# Design review: a nanobody on the LytTR-type domain of an Enterococcus protein

## The starting design and how it sits

The target is an HTH LytTR-type domain-containing protein from Enterococcus. LytTR domains are best known as DNA-binding modules of bacterial transcription regulators.

Target sequence: MHINFTWVKEKAINEIDIFANPENEARLLHIEKQLQQEQELLAIDPKNNRSVKLSLNQILSFETLGHLVKVTLLDQKSYILQKRLKELTALESQNFYRINNSQILNLNCIQSFQLGEHARLEVHTQTASIYVVSRHYAKNIKEKLSCSNN

The binder is a nanobody, numbered here sequentially along the chain.

Starting binder: QVQLQESGGGLVQAGGSLRLSCAASGRTFSDYFMGWFRKAPGKEREFVAAISWSGDYTYYADSVKGRFAFSRDNAKNTVYLQMNSLKPEDTAVYYCVAQNSNAVQLTRADDYSYWGQGTQVTVSS

Modelled complex:
Amino acid sequence: MHINFTWVKEKAINEIDIFANPENEARLLHIEKQLQQEQELLAIDPKNNRSVKLSLNQILSFETLGHLVKVTLLDQKSYILQKRLKELTALESQNFYRINNSQILNLNCIQSFQLGEHARLEVHTQTASIYVVSRHYAKNIKEKLSCSNN
Amino acid sequence: QVQLQESGGGLVQAGGSLRLSCAASGRTFSDYFMGWFRKAPGKEREFVAAISWSGDYTYYADSVKGRFAFSRDNAKNTVYLQMNSLKPEDTAVYYCVAQNSNAVQLTRADDYSYWGQGTQVTVSS
């Protein structure tokens, strides 16, 4: 199997185009699954204190909880991450961005947004949650949401 | 702190309409997400509707979508729930709720810190 890489600066970081003969479909589906599995976090279920692996595509938000982080999933279940919010900045490559001093939000889950009062941004998720993007972060988040069609 | 007072409940025949009001007092009303929950006997509290602080985003439970309309008047510190085409299953105590945090899961009762005392709505068959 020969693999060639072509780097396109205009391609969104969260997008990969694969061009292949259709006979490789099953192999490429396995590769896609492996790429998704590389993006997991180890968290704690607060109900039973067991360790749980969470896929990033299941995660809606991170929020400070004292010296820990609360992880909320798309199904509204919550878990505890033994990290600080600042240790999660690497997840920006997966479209998770700080939206205020206490929260990081998965921008892939946003259905709509609008400018609110005092230069804040109101974002509406697919899970019937609303998040407030503070003035400090609002311009950057608005630009990322407006560029999602690129 | 905010204090919430509901009004406008009562007895109505099926197919009828009621308009609930919730007056807020205290700190800046325009910073609050507002909502309505209801509790029927023997049931848990059920989400009915929510409205963002701007009033530009409203969200409804599937059971009331198309029949109920939620609005706010920030000049009067009041929200309104227009309930049309009422059904016997809409019978409940209706609670006005509020929250001013940086995030609200609109359908989760525990995300709202401020609750009114409730107003009874009874829909006869």

Structures and outcomes alike are computed: each effect comes from comparing a prediction model's interface scores, and nothing here is measured. Whether any of these designs really binds is unknown.

In the modelled pose, CDR3 lies along a target strand. Binder residues N102, V104 and L106 form backbone-to-backbone hydrogen bonds with the target's V132, I130 and A128. Between them, A103 rests on the target's Y131, and Q105 reaches Q76, T127 and S129. CDR2 covers the neighbouring surface: S52 bonds to the target's E122, W53 lies over G116, R120, E122 and V132, and Y57 and Y59 cover H124, I130 and A128. From CDR1, F33 sits against the target's I130 and V132, while D31 pairs with R120 but lies near the like-charged E117.

## The CDR3 strand and the CDR2 turn

Trial 1 looks at D56S/L106I. In the starting design, D56 rests on the target's Q114, and L106 covers A128 and I130 besides its backbone bond. Predicted call: the pair enhances binding, and it becomes the incumbent. S56 keeps Q114 and adds a side-chain hydrogen bond to the backbone of the target's L115; I106 keeps its contacts and gains S129. Removing a negative charge from a face that carries E117 and E122 may help, but the two replacements arrive together and can't be credited separately.

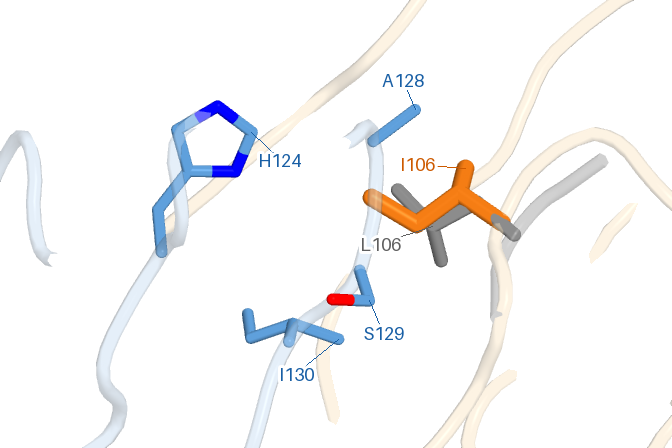
L106I in close-up, with the old side chain in gray, the new one in orange and the target's H124, A128, S129 and I130 in blue. Here and below, any dashes link polar atoms that lie close in one sampled model; a bond that most other predictions lack is treated as absent in the text.

Trial 2 is A103I, at the binder alanine that rests on the target's Y131. Compared with the incumbent, A103I is predicted to reduce affinity for the target severely, so the incumbent stands. The model no longer places the residue reliably, so there are no new contacts to read. A likely reason is size: isoleucine is much bulkier than alanine, and the space beside Y131 may not admit it.

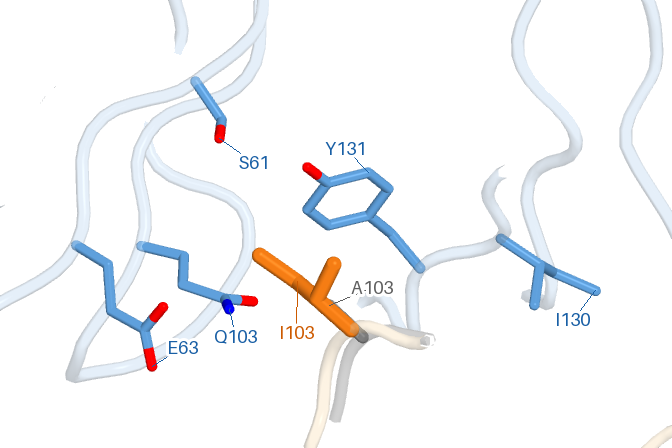
A103I laid onto the earlier design's pose, with the target's S61, E63, Q103, I130 and Y131.

Now consider Y57F, in trial 3. The incumbent's Y57 bonds to the side chain of the target's S112 and to the backbone of S112 and F113, and lies against S112, F113, Q114, E122, H124 and I130. Relative to the incumbent, the predicted affinity is raised, and Y57F is carried forward. F57 keeps every one of those packing contacts but gives up the hydrogen bonds, and nearby Y59 loses its bond to the target's H124. The aromatic ring seems to matter more than the hydroxyl, whose bonds may not repay the cost of stripping water from it.

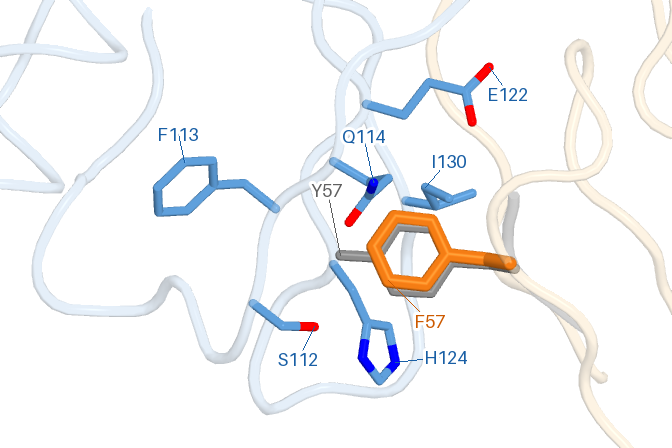
Y57F in close-up, with the target's S112, F113, Q114, E122, H124 and I130.

Trial 4 joins S52Y/I106F. S52 bonds to the target's E122; I106 pairs with A128 through its backbone and covers A128, S129 and I130. For this variant, the predicted strength of binding shrinks drastically, and the incumbent stays. Neither new residue is placed with confidence. Both are large aromatics replacing smaller side chains, so crowding is a fair guess, though the trial can't say which one does the damage.

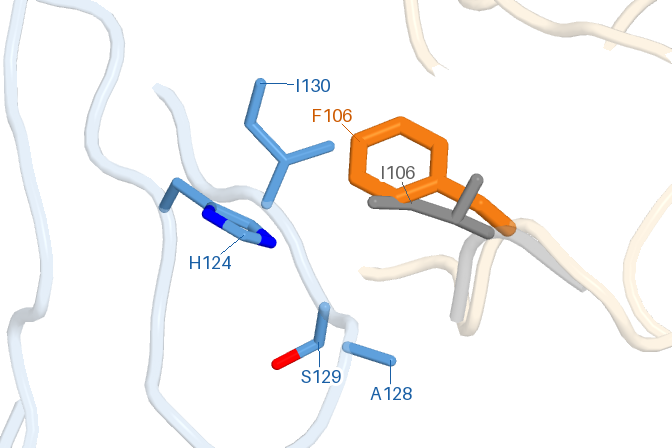
I106F laid onto the earlier design's pose, with the target's H124, A128, S129 and I130.

Trial 5 returns to position 103 with A103S, where the incumbent's alanine touches only the target's Y131. Predicted call: it enhances binding, and S103 joins the incumbent. The serine stays on Y131 and adds a hydrogen bond to the target's Q103. Elsewhere, the binder's Y59 regains its bond to H124 and N102 now touches N100. Serine is barely larger than alanine, so it probably fits the same space while offering a polar group to Q103.

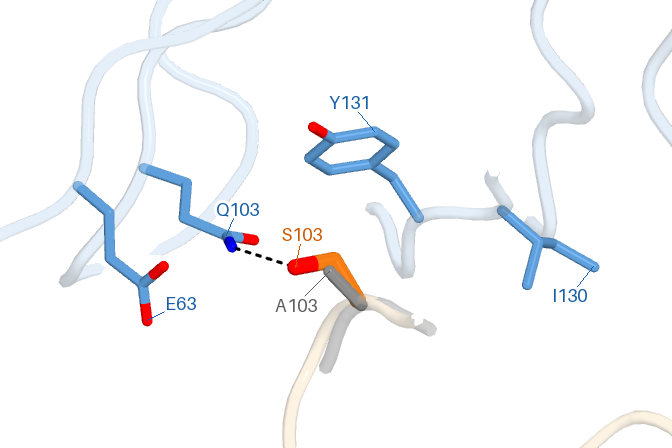
A103S in close-up, with the target's E63, Q103, I130 and Y131.

## CDR2 over H124 and E122

Trial 6 is S52G/Y59D. S52 holds its bond to the target's E122, and Y59 bonds to H124 while covering H124 and I130. Compared with the incumbent, the pair is predicted to reduce affinity for the target by a wide margin, and it is dropped. G52 has almost no contact left with E122, and D59 has no lasting contact with the target at all. F57 also loses F113 and E122, and S56 its bond to L115; a new bond from Q105 to the target's S129 doesn't make up for this. Losing the broad aromatic side chain at 59 is a plausible cause, but the glycine may share the blame.

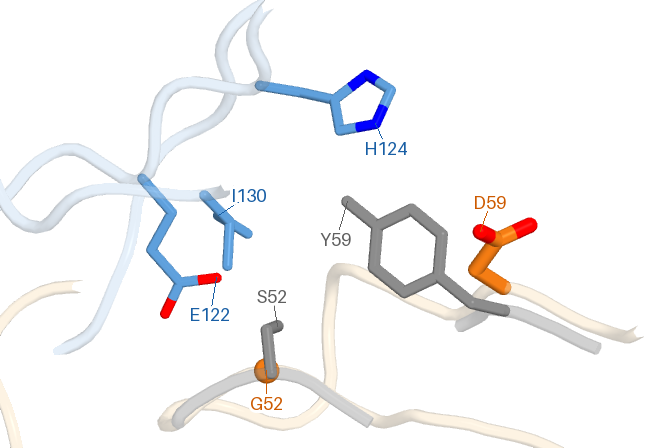
S52G and Y59D in close-up, with the target's E122, H124 and I130.

Next, consider F57L, the subject of trial 7. The incumbent's F57 spans the target's F113, Q114, E122, H124 and I130. Relative to the incumbent, the predicted affinity is lowered, and by a lot, so F57 stays. L57 touches only Q114, while S56 loses its bond to L115 and Y59 its bond to H124. Leucine is greasy too, so the likely loss is the wide, flat surface of the aromatic ring.

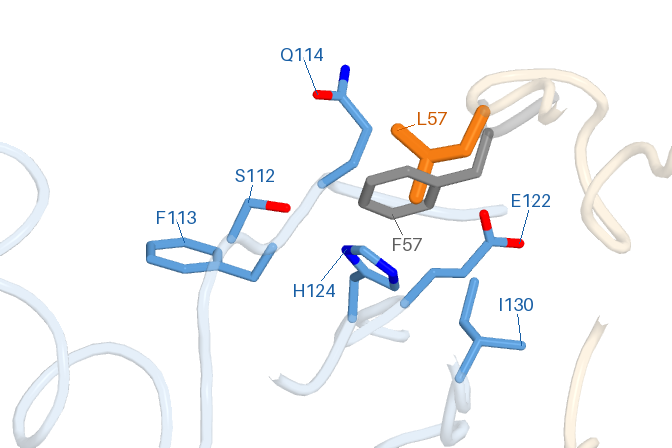
F57L in close-up, with the target's S112, F113, Q114, E122, H124 and I130.

## Pairing along the A128 to V132 strand

Trial 8 combines F33M/S103T. F33 sits on the target's I130; S103 bonds to Q103 and rests on Y131. For this variant, the predicted strength of binding shrinks, and the incumbent stands. M33 still reaches I130. T103 stays on Y131 but trades the Q103 bond for one to the backbone of I130, and Y59 loses its bond to H124. Threonine's extra bulk may shift the side chain away from Q103, but methionine's share can't be separated out.

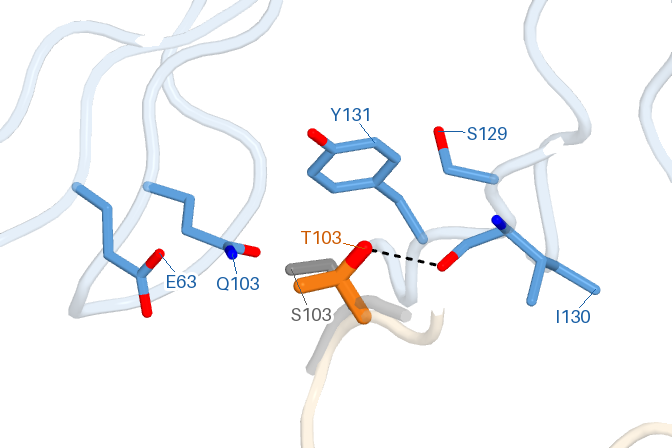
S103T in close-up, with the target's E63, Q103, S129, I130 and Y131.

Trial 9 looks at S103A/V104P. S103 has the contacts just described, and V104 forms a backbone-to-backbone bond with the target's I130. Predicted call: the pair reduces binding severely, and it goes no further. Neither residue is placed reliably. Alanine at 103 was well placed in an earlier incumbent, so the proline is the likelier culprit: it lacks the backbone N–H of other residues and is poorly suited to strand pairing.

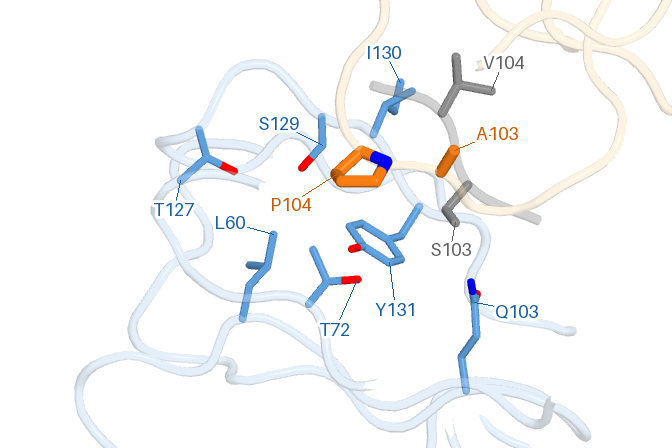
S103A and V104P laid onto the earlier design's pose, with the target's L60, T72, Q103, T127, S129, I130 and Y131.

Trial 10 is Y59P/N102V. Y59 bonds to the target's H124 and covers H124 and I130; N102 touches N100 and pairs with V132 through its backbone. Compared with the incumbent, the pair is predicted to reduce affinity for the target, so neither is kept. P59 finds no stable contact. V102 keeps the backbone bond and now touches V132, but leaves N100. The loss of the tyrosine's contacts is the more visible change, though the pair leaves the cause open.

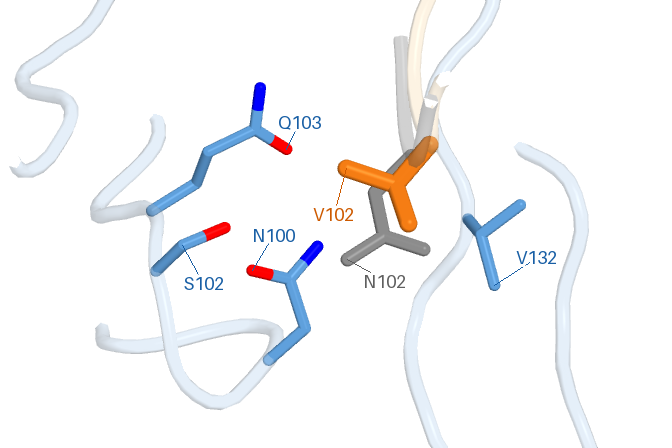
N102V in close-up, with the target's N100, S102, Q103 and V132.

## The Q76 and T127 corner

Consider Q105H, in trial 11. The incumbent's Q105 both bonds to and rests on the target's Q76. Relative to the incumbent, the predicted affinity is neither raised nor lowered to any real degree, and Q105 is retained. H105 stays on Q76, adds A128, and makes a side-chain bond to the backbone of T127, while I106 loses touch with S129. One polar side chain appears to stand in for another here, with gains and losses roughly cancelling.

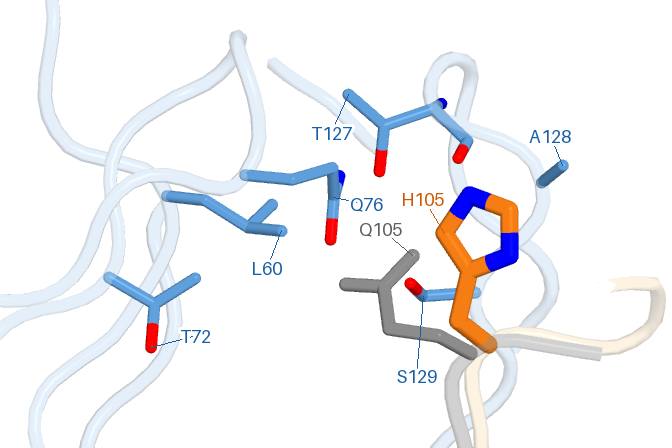
Q105H in close-up, with the target's L60, T72, Q76, T127, A128 and S129.

## The I130 patch shared by CDR1 and CDR3

Trial 12 is F33Y/N102Q. F33 sits on the target's I130; N102 touches N100 and pairs with V132. For this variant, the predicted strength of binding shrinks heavily, and the incumbent holds. Y33 remains on I130, and Q102 keeps both old contacts while adding a bond to the target's S102. The losses lie in CDR2: W53 leaves I130 and Y131, and S54 leaves G116. The longer glutamine may disturb the fit, but this pair alone doesn't show it.

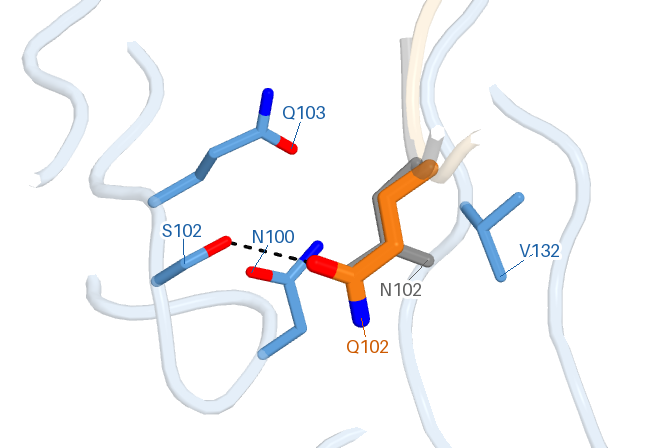
N102Q in close-up, with the target's N100, S102, Q103 and V132.

Trial 13 looks at F33Y by itself, with the same F33 on the target's I130. Predicted call: it reduces binding, less steeply than the pair did, and F33 stays. Y33 still touches I130, but Y59 loses its bond to H124. The added hydroxyl gains no partner on the target, which may be its cost. The steeper fall of the pair suggests that N102Q does harm of its own.

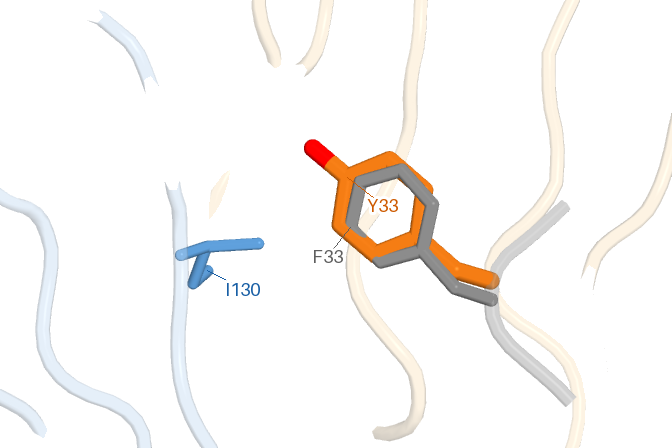
F33Y in close-up, with the target's I130.

Trial 14 is I106L, which restores the starting design's residue. I106 covers the target's A128, S129 and I130 and pairs with A128. Compared with the incumbent, I106L is predicted to reduce affinity for the target greatly, and isoleucine stays. L106 keeps the backbone bond but covers only I130. W53 again leaves I130 and Y131, and S54 leaves G116, despite a new bond from N102 to the target's S102. Both residues are equally greasy, so the difference is probably one of shape.

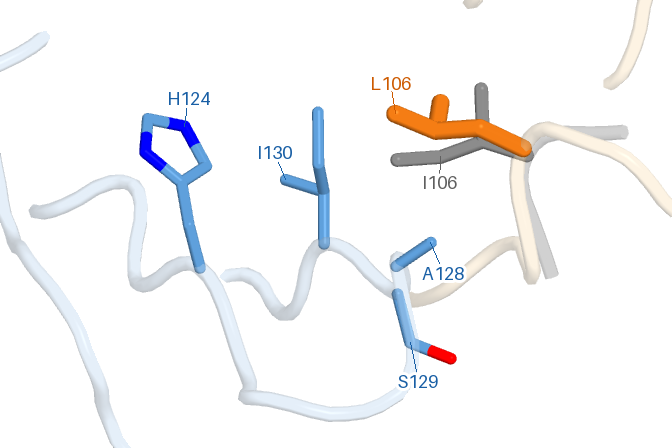
I106L in close-up, with the target's H124, A128, S129 and I130.

## CDR2, CDR1 and the acidic edge

Consider S56N, in trial 15. S56 rests on the target's Q114 and bonds to the backbone of L115. Relative to the incumbent, the predicted affinity is neither raised nor lowered appreciably, and S56 is kept. N56 holds the L115 bond but leaves Q114, and Y59 loses its bond to H124. Both side chains are small, neutral and polar, which may be why the swap is tolerated.

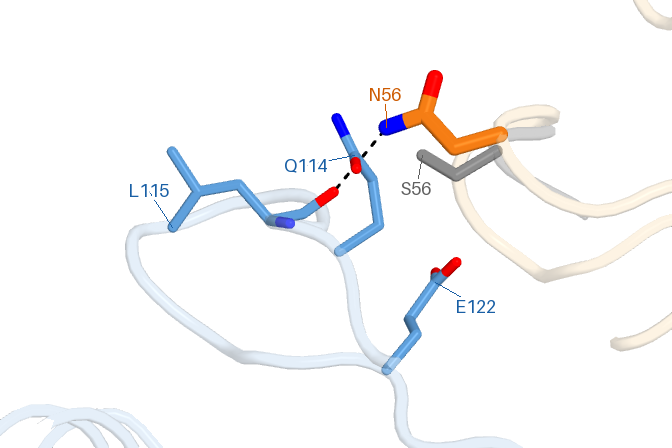
S56N in close-up, with the target's Q114, L115 and E122.

Trial 16 pairs F33V/I106L. F33 sits on the target's I130, and I106 covers A128, S129 and I130. For this variant, the predicted strength of binding grows, and both replacements enter the incumbent. V33 stays on I130, and L106 keeps its backbone bond and covers A128 and I130. S56 swaps its L115 bond for one to E122, while Y59 trades its H124 bond for contact with A128. Since I106L alone fared so badly, the smaller valine may make room for leucine; F33V alone is untested.

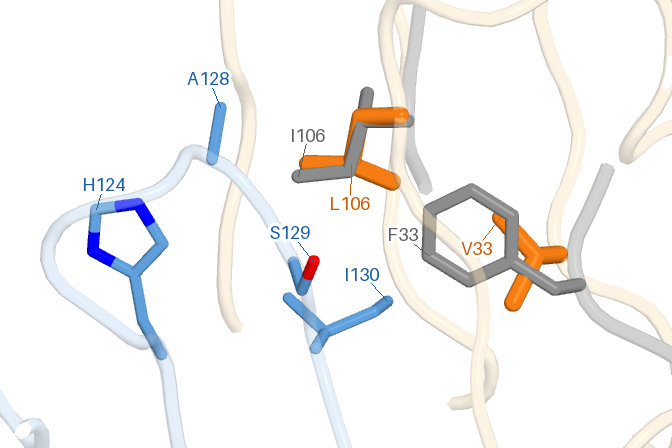
F33V and I106L in close-up, with the target's H124, A128, S129 and I130.

Trial 17 looks at S30N, at a CDR1 serine that only grazes the target's E117. Predicted call: it does next to nothing to binding, and S30 stays. N30 rests on E117 and forms a hydrogen bond with it. A polar contact like this may simply replace one with water, which would explain the small return.

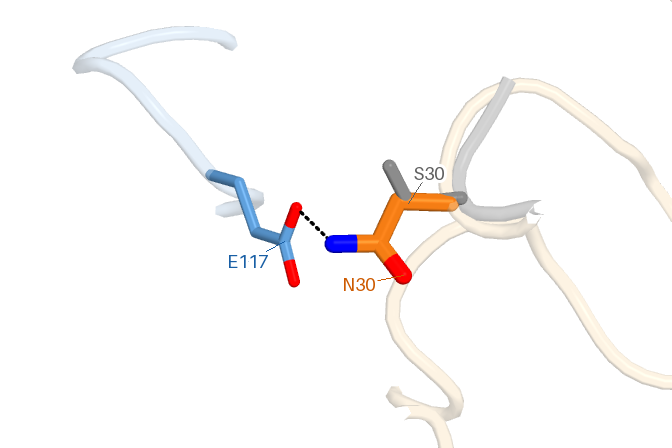
S30N in close-up, with the target's E117.

## The whole complex

The incumbent from trial 16 is the overall best, predicted to be far better than the starting design. It differs from the start by F33V, D56S, Y57F and A103S; position 106 is leucine once more.

Final binder: QVQLQESGGGLVQAGGSLRLSCAASGRTFSDYVMGWFRKAPGKEREFVAAISWSGSFTYYADSVKGRFAFSRDNAKNTVYLQMNSLKPEDTAVYYCVAQNSNSVQLTRADDYSYWGQGTQVTVSS

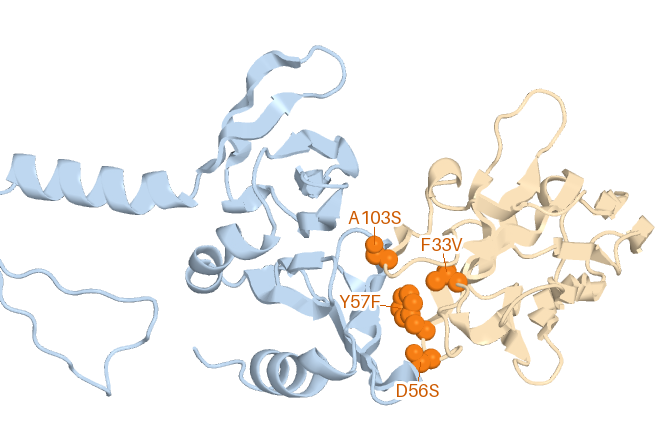
The whole final complex, with the target in pale blue, the binder in pale orange and the side chains that differ from the start as orange spheres.

## What this target wants from a binder

The predictions favor a CDR3 that runs along the target's A128 to V132 strand, with binder positions 102, 104 and 106 pairing through their backbones. Proline at 104 is best avoided. Between these, position 103 wants a small side chain: serine does best, alanine is workable, isoleucine is strongly disfavored, and threonine appears only in a losing pair.

Positions 33 and 106 both meet I130 and are best chosen together. Both want greasy side chains, with valine and leucine the favored combination. Leucine opposite F33 does badly, as does tyrosine at 33; phenylalanine at 106 and methionine at 33 fail only in company.

In CDR2, position 57 wants a flat aromatic ring without a hydroxyl. Position 56 suits a small, neutral, polar residue, serine or asparagine; losing the aspartate there coincides with a gain, though L106I came with it. S52, facing E122, and Y59, beside H124, A128 and I130, look worth keeping, but their replacements were only tried in pairs. The same doubt covers N102, though glutamine there looks harmful.

Positions 30 and 105 are forgiving. Above all, the predictions warn against bulk beside Y131, polar groups left without a partner against I130, and trusting a new hydrogen bond to make up for lost packing.